# Side-chain changes in a minibinder against a bacterial mRNA interferase

A phenylalanine on a strand of this bacterial mRNA interferase marks the binding site, forming a nonpolar patch with leucine, proline and isoleucine among loops rich in charged residues.

Target sequence: MKSKTGIVTPLLRGDVYLVNLDPIVGKEIGKARPAVIIQNDIGNKFSPVTIIAPISSIKEITKPLPIMIHLQKGEGGLKEESFVDCGQIRTIDKEQRLITKFGSLDREKMFDVDKAIKISLALR

Starting 82-residue minibinder: DLRPVGRLARQLARIQRRMRQGQPFAEVRRDLRAWFRAKKRDMDALLREGIITQDQYIKISAGLLRKQARILAEAQRREAAR

In silico complex, binder last:
């Protein structure tokens, strides 16, 4: 469908999209909300799924955890101060759940996200 | 009728009416997806022009997604009942 126009923005690691995270079970983060793409770009190009970390507005955060990476206003194209929640990473269907791109995180911020993912998943 | 309705609102009402009149699930899904694309295009323009905030865009999108899910579930139930 979108490829029929001949111009398609590739899905890249570090992109920030509005995503539909419903339905959920239990304490999972749901609703339509921003998220950063954390899957590698080979997977982003060829797989029907991708992997995201959801982003919560500062208004939704009672106490930020070490695996939450702070984003200032403007980062990732987001208008509000927010946090990337690397404790709630999720595999999602690209076609069914990605809604629109807001922007991308820079390399330094993605380095911070990478460190938080390693902590969250007990990786070296 | 004293309530003027925008083109997209009238189109959505027509999709729902056709569903209730027996339009197959696949056709309801096709038409609703086209409607959603047109609505998203309008919302993107409103956001770009600063008429709605990003927070409003997110909230409206969430509501439209829930509405889409409800209409599709109803269409599926109606088709299964035939």
């Amino acid at each position: 469908m979108k490829s029929k126009t001949g111009i398609v923005t590739p899905l890249l690691r570090g992109d920030v999209y509005l995503v539909n995270l419903d339905p959920i079970v239990g304490k999972e983060i749901g609703k339509a909300r921003p998220a950063v793409i954390i899957q590698n770009d080979i997977g982003n190009k060829f797989s029907p799924v991708t992997i995201i970390a959801p982003i919560s507005s500062i208004k939704e955060i009672t106490k930020p955890l070490p695996i939450m990476i702070h984003l200032q206003k403007g980062e990732g194209g987001l208008k509000e101060e927010s946090f990337v929640d690397c404790g709630q990473i999720r595999t999602i269907d690209k076609e069914q759940r990605l809604i629109t791109k807001f922007g991308s995180l820079d390399r330094e911020k993605m380095f911070d996200v990478d460190k938080a993912i390693k902590i969250s998943l007990a990786l070296r | 009728d004293l309530r003027p309705v925008g083109r997209l609102a009238r189109q959505l009402a027509r999709i729902q009416r056709r569903m209730r009149q027996g339009q197959p699930f696949a056709e309801v899904r096709r038409d609703l997806r086209a409607w959603f694309r047109a609505k998203k295009r309008d919302m993107d323009a409103l956001l770009r022009e600063g008429i709605i905030t990003q927070d409003q865009y997110i909230k409206i999108s969430a509501g439209l997604l829930r509405k889409q899910a409800r209409i599709l579930a109803e269409a599926q139930r109606r088709e299964a009942a035939r």

All structures and effects on binding described here are computed predictions, with no laboratory measurement behind them.

Binder helix 2 lies against target I99 and T100, while helix 3 crosses target L18, P34 and F102. Each step alters the parent, meaning the best design so far, and is compared with it.

## A62R

Binder A62, on helix 3, only grazes target A32. With arginine there, the modelled interaction is essentially unchanged, and the parent stays. R62 rests against target K31 and A32 and hydrogen-bonds to the A32 backbone, but repulsion from K31 and R33 may cancel the benefit.

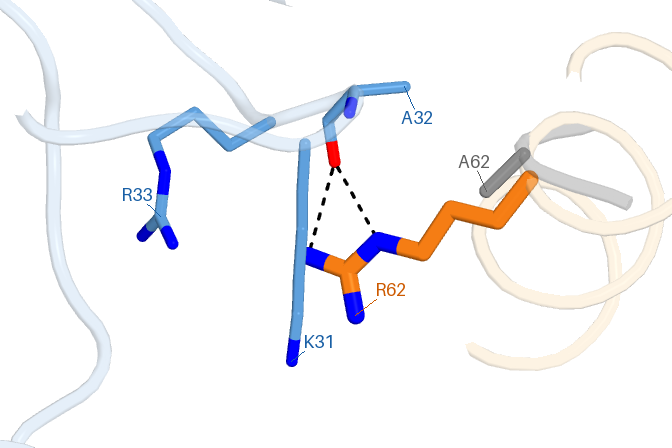
A62R beside target K31, A32 and R33, with the old side chain gray, the new one orange and target residues blue. These views use one predicted model apiece and draw its polar contacts as dashes; the discussion ignores those that don't recur across predictions.

## R37V, K40N and Q54A

On binder helix 2, R37 has no lasting partner and K40 touches target I99 and T100. Q54, on helix 3, hydrogen-bonds to the backbone of target G77 and K79 and contacts L78, K79 and F102. The step brings a large predicted loss, with no reliable placement of the binder. Alanine cannot make the glutamine's hydrogen bonds, a plausible cause that is not isolated here.

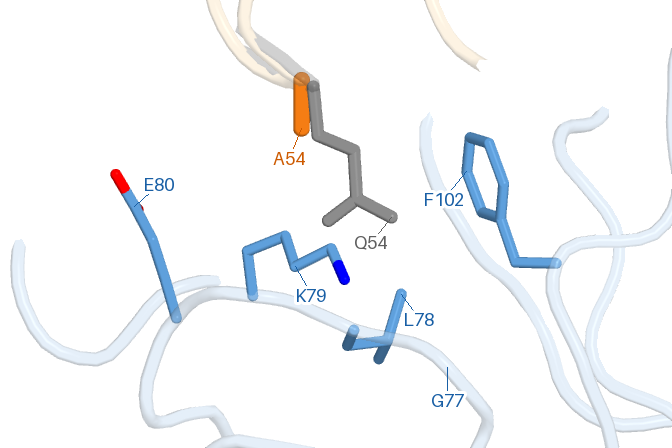
Q54A laid onto the parent's pose, near target G77, L78, K79 and F102.

## D44Y, Q54M and L65Q

Binder D44 on helix 2 brushes target T100, Q54 holds the target's G77–K79 loop, and L65 on helix 3 meets target N20. Together the changes are computed to be highly unfavorable. No dependable complex emerges, perhaps in part because methionine lacks the amide that bonds to the loop.

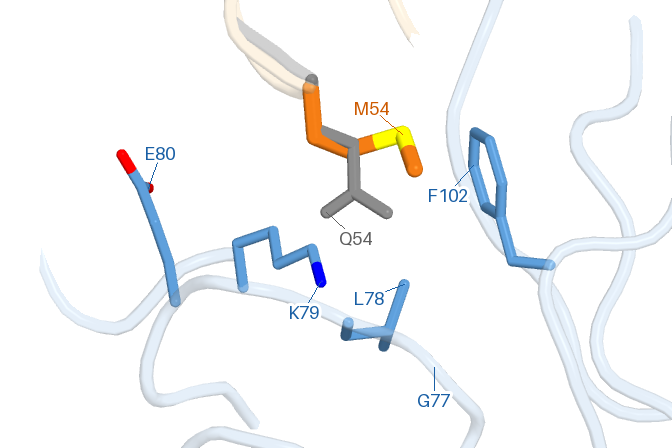
Q54M laid onto the parent's pose, near target G77, K79 and F102.

## I58M and A62R

Binder I58 sits against target L18, P34 and F102, while A62 skims target A32. The modelled interaction gets much weaker, and the binding mode becomes uncertain. Since A62R alone is neutral in this parent, suspicion falls on I58M or the pairing. Flexible methionine may fit the patch less well than branched isoleucine.

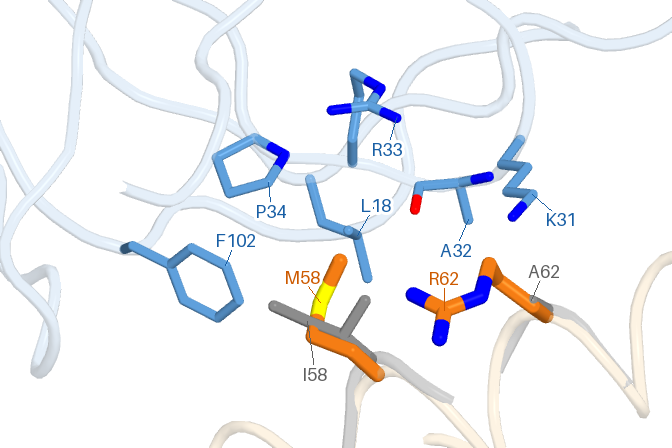
I58M and A62R laid onto the parent's pose, near target L18, A32, P34 and F102.

## A45E and L65Q

Binder A45, on helix 2, makes no persistent target contact, whereas L65 leans on target N20. This variant is expected to be a far weaker binder and cannot be placed with confidence. Lost leucine packing or the added negative charge could be responsible.

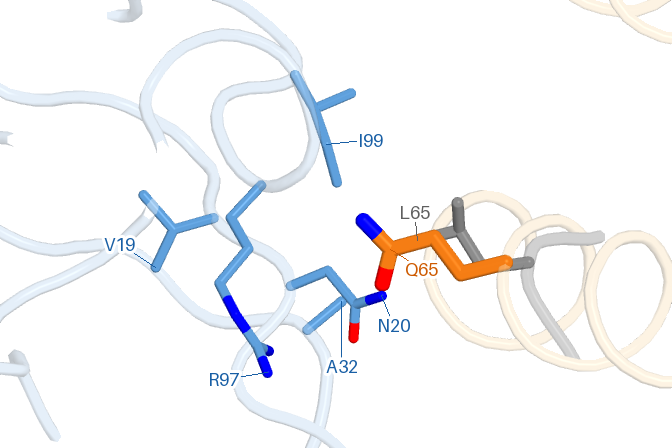
L65Q laid onto the parent's pose, near target N20, A32 and I99.

## S61V

Binder S61, on helix 3, lies just within reach of target L18. Valine gives a large predicted gain and is carried forward. V61 nestles against L18, and binder Y57 gains a hydrogen bond to target T100. Replacing a hydroxyl with nonpolar bulk probably covers the target's leucine better.

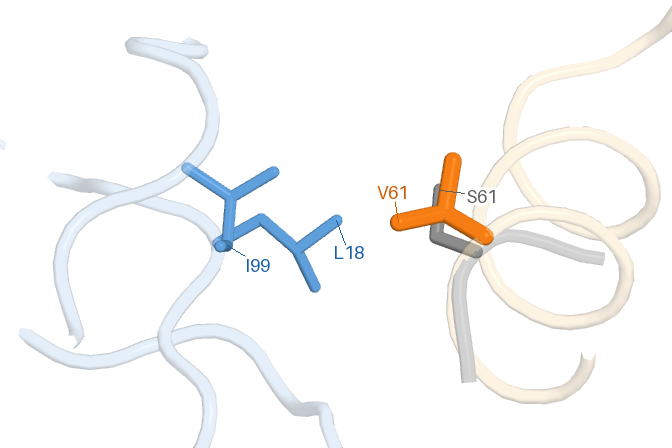
S61V beside target L18 and I99.

## R17E, M19F and Q54K

Binder R17 and M19, on helix 1, do not steadily engage the target, while Q54 bonds to its G77–K79 loop. The combination is computed to be strongly unfavorable, leaving no trustworthy pose. Loss of the glutamine is a likely contributor, although the helix 1 changes could also disturb the binder's fold.

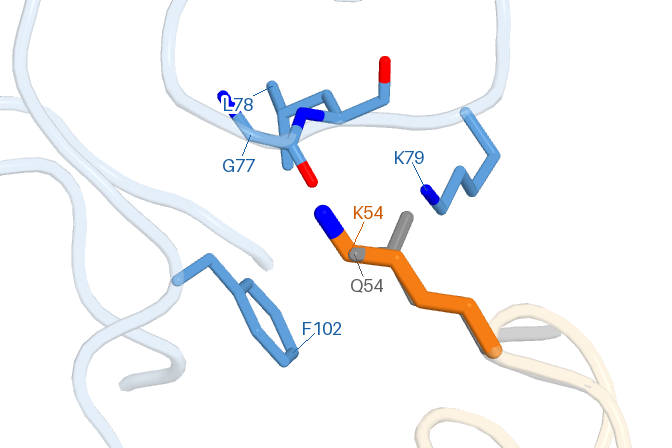
Q54K laid onto the parent's pose, near target G77, L78, K79 and F102.

## D44T and A62R

Binder D44 and A62 make only glancing contact with target T100 and A32, respectively. A large predicted loss follows their replacement. The complex is too uncertain for its contacts to explain the result or to separate the changes.

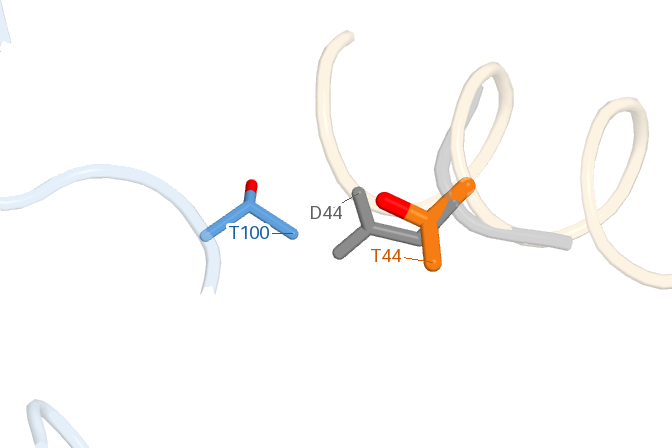
D44T laid onto the parent's pose, near target T100.

## A62R in the V61 parent

Binder A62, at the edge of target A32, now changes alone. The modelled interaction gets far weaker, with no settled pose, so arginine alone could account for the preceding result. Its earlier neutrality beside S61 suggests that its fit depends on the surrounding binder residues.

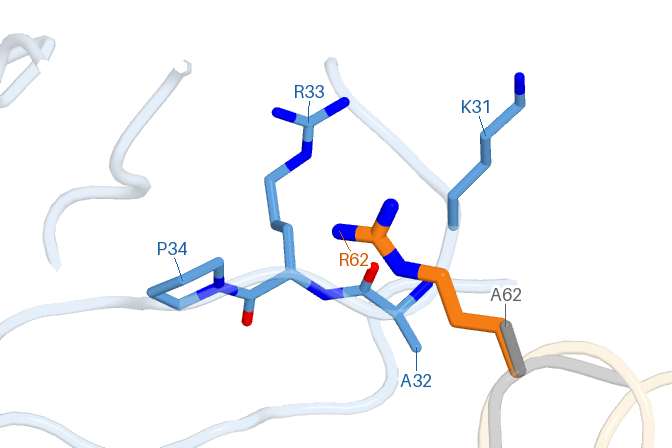
A62R laid onto the parent's pose, near target K31, A32, R33 and P34.

## K39M, D44T and Y57M

Binder K39, on helix 2, has no regular target contact, and D44 grazes target T100. Y57, on helix 3, touches target L18, T100 and F102 and hydrogen-bonds to T100. The step is computed to be highly favorable, and the variant becomes the parent.

T44 now lies against T100 and hydrogen-bonds to it, M57 retains contact with L18 and T100, and M39 stays unengaged. Binder F36 comes to rest on target Q96, R97 and I99. Meanwhile, binder K40 loses a hydrogen bond to the I99 backbone, I58 leaves L18, and L65 leaves I99. A slimmer residue at 57 may let helix 2 settle closer while threonine takes over the bond to T100, but no single change can be credited.

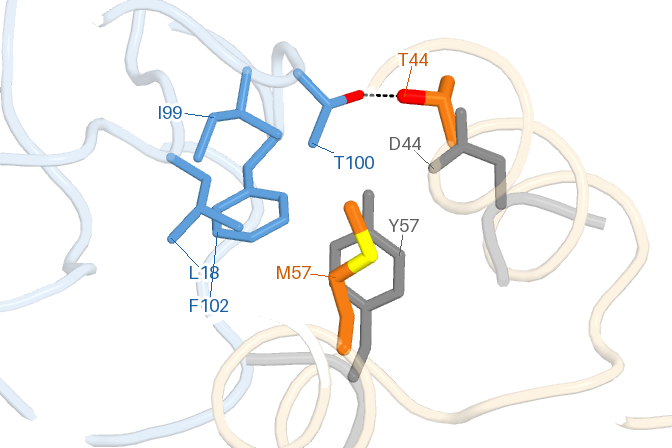
Y57M and D44T beside target L18, I99, T100 and F102.

## F36W and A62R

Binder F36, on helix 2, covers target Q96, R97 and I99, and A62 scarcely reaches target A32. The variant is expected to be a stronger binder, and both changes are kept.

W36 preserves the aromatic contacts and adds a hydrogen bond to the target E95 backbone, which a phenylalanine ring cannot donate. R62 again meets target K31 and bonds to the A32 backbone, despite the positive charges nearby. Binder K40 gives up a bond to the target L98 backbone, and V61 loses its packing with L18. The indole's bond is a plausible source of the gain, though arginine may also contribute.

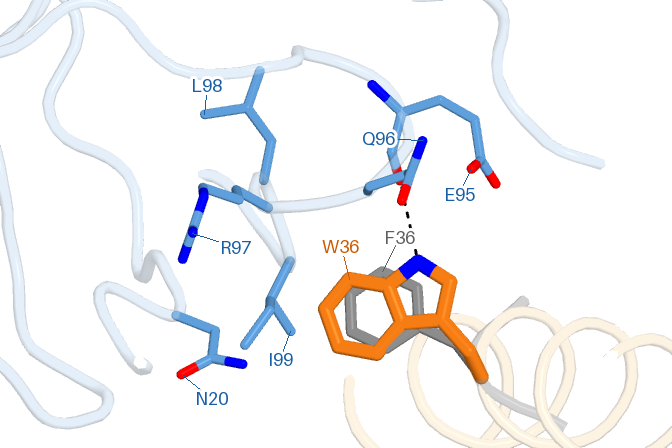
F36W beside target E95, Q96, R97 and I99.

## Q54L and I58W

Binder Q54 bonds to the target's G77–K79 loop, and I58 contacts target P34 and F102. Replacing both causes a large predicted loss, and no convincing arrangement remains. Leucine cannot supply the loop bonds, and tryptophan may be too bulky for the patch.

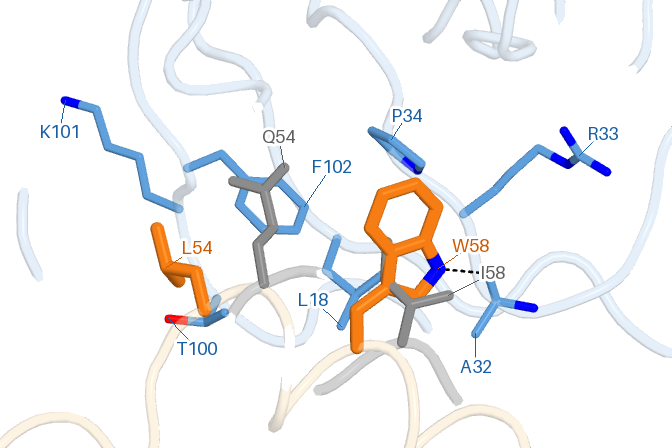
I58W and Q54L with target L18, P34, T100 and F102.

## R41Q and R48E

On binder helix 2, R41 lacks a stable target partner and R48 hydrogen-bonds to the target K101 backbone. Predicted binding stays about level, and the parent is retained. Q41 remains unengaged and E48 only brushes target K4, which suggests that the K101 bond is dispensable.

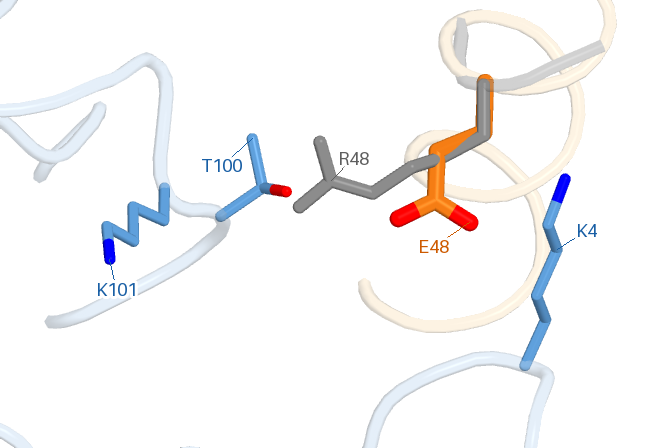
R48E with target K4, T100 and K101.

## Q54K

Binder Q54, bonded to the backbone of target G77 and K79 and touching L78 and F102, is the only residue changed. Lysine is computed to be very unfavorable. It finds no lasting contact, and the binder adopts a different pose. The neutral amide probably fixes helix 3 against the loop, consistent with the losses in every variant that replaces it.

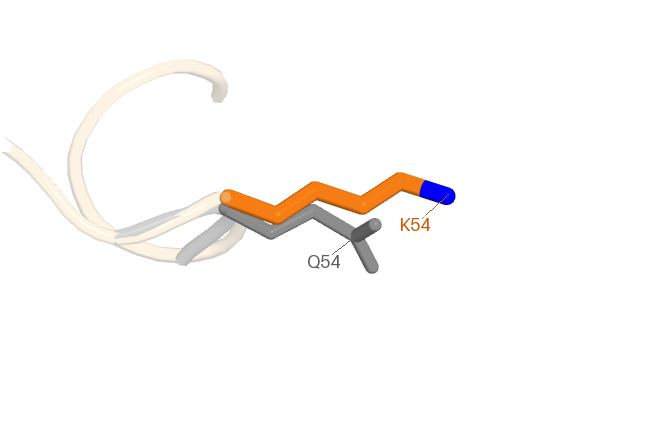
Q54K with the parent laid onto the new pose, where no target residue is close enough to be drawn.

## K40N and R62K

Binder K40 now forms a salt bridge and a backbone hydrogen bond with target E95 and touches I99. R62 contacts target K31 and bonds to the A32 backbone. The modelled interaction gets weaker. N40 keeps I99 but trades E95 for a bond to the target L98 backbone, while K62 merely rests on A32. Losing either the charge pair or the arginine's hydrogen bond could explain the decline.

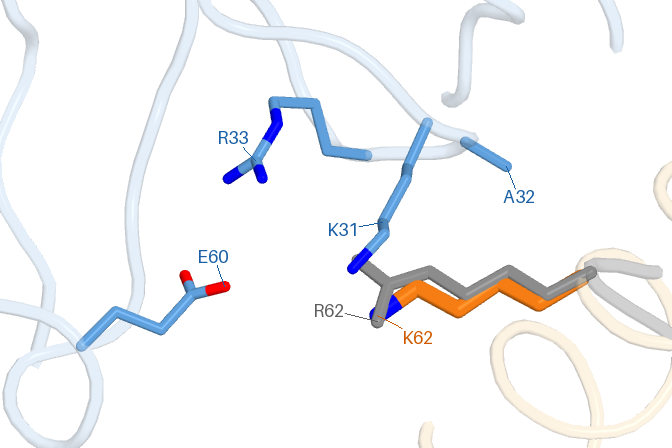
R62K beside target K31, A32, R33 and E60.

## I58W and R62L

Binder I58 lies on target P34 and F102, and R62 engages target K31 and A32. A much weaker binder is expected from this pair. W58 bonds to the A32 backbone and contacts R33 and P34 but not F102, L62 touches only A32, and binder Q54 loses target L78. The large indole may displace helix 3, although the missing arginine could matter too.

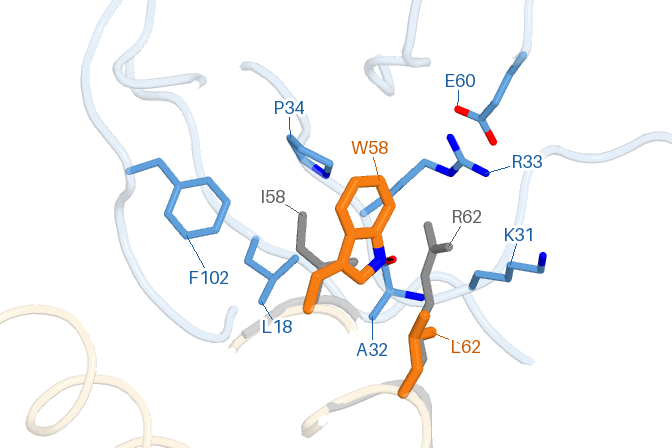
R62L and I58W with target K31, A32, R33, P34 and F102.

## W36R

Binder W36 spans target Q96, R97 and I99 and bonds to the E95 backbone. The change yields a predicted loss. R36 keeps only Q96, though binder K40 gains a bond to the target L98 backbone. A broad, rigid ring appears to suit this surface better than a flexible charged chain.

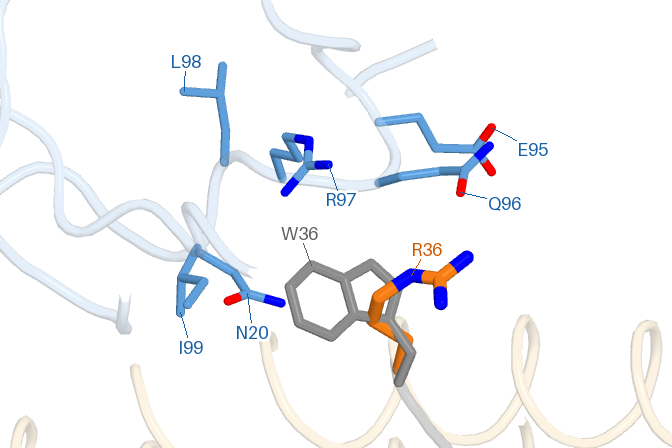
W36R with target E95, Q96, R97, L98 and I99.

## R33I, M57W and I58V

Binder R33, on helix 2, skims target Q96. M57 touches target L18 and T100, and I58 meets P34 and F102. The modelled interaction gets much weaker. I33 makes no steady contact, W57 extends to F102, V58 exchanges its partners for L18, and binder Q54 loses target L78. More bulk at 57 with less at 58 may shift helix 3 on the patch.

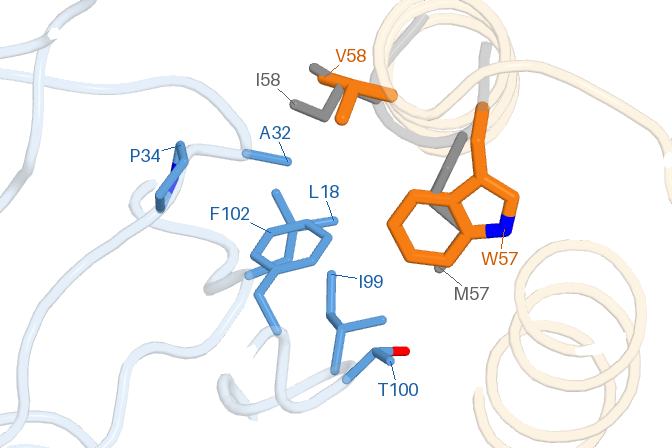
M57W and I58V with target L18, P34, T100 and F102.

## F36W, K39M, D44T, Y57M, S61V and A62R together

The best design overall carries these changes and is expected to be a far stronger binder than the starting design.

Final sequence: DLRPVGRLARQLARIQRRMRQGQPFAEVRRDLRAWWRAMKRDMTALLREGIITQDQMIKIVRGLLRKQARILAEAQRREAAR

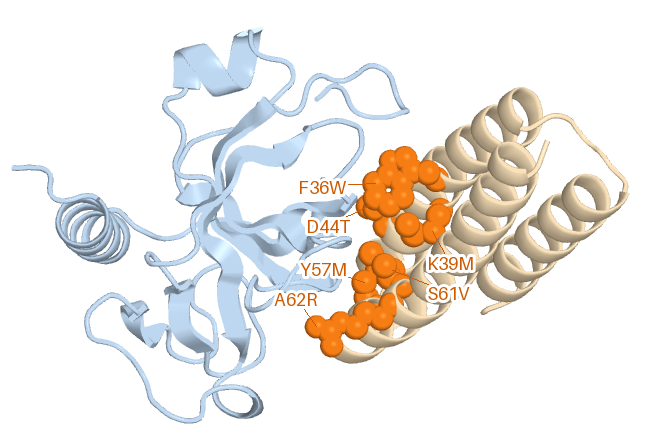
The final complex, with the target pale blue, the binder pale orange and side chains that differ from the start as orange spheres.

On binder helix 3, the predictions favor glutamine at 54 to bond with the target's G77–K79 backbone, and isoleucine at 58 against target P34 and F102. Valine is favored over serine at 61, the only gain traced to a single change, although its L18 contact does not persist.

On helix 2, they favor tryptophan at 36 over the target's E95–I99 stretch. Support for lysine at 40 opposite target E95, and for threonine at 44 with helix 3 methionine at 57 around target T100, comes only from combined changes, as does support for leucine at 65. Arginine at 62 is accommodated in some backgrounds and very costly in another.

The predictions argue against replacing Q54 or exchanging W36 for arginine and, less directly, against reshaping position 58, crowding position 57 with tryptophan or putting glutamine at 65.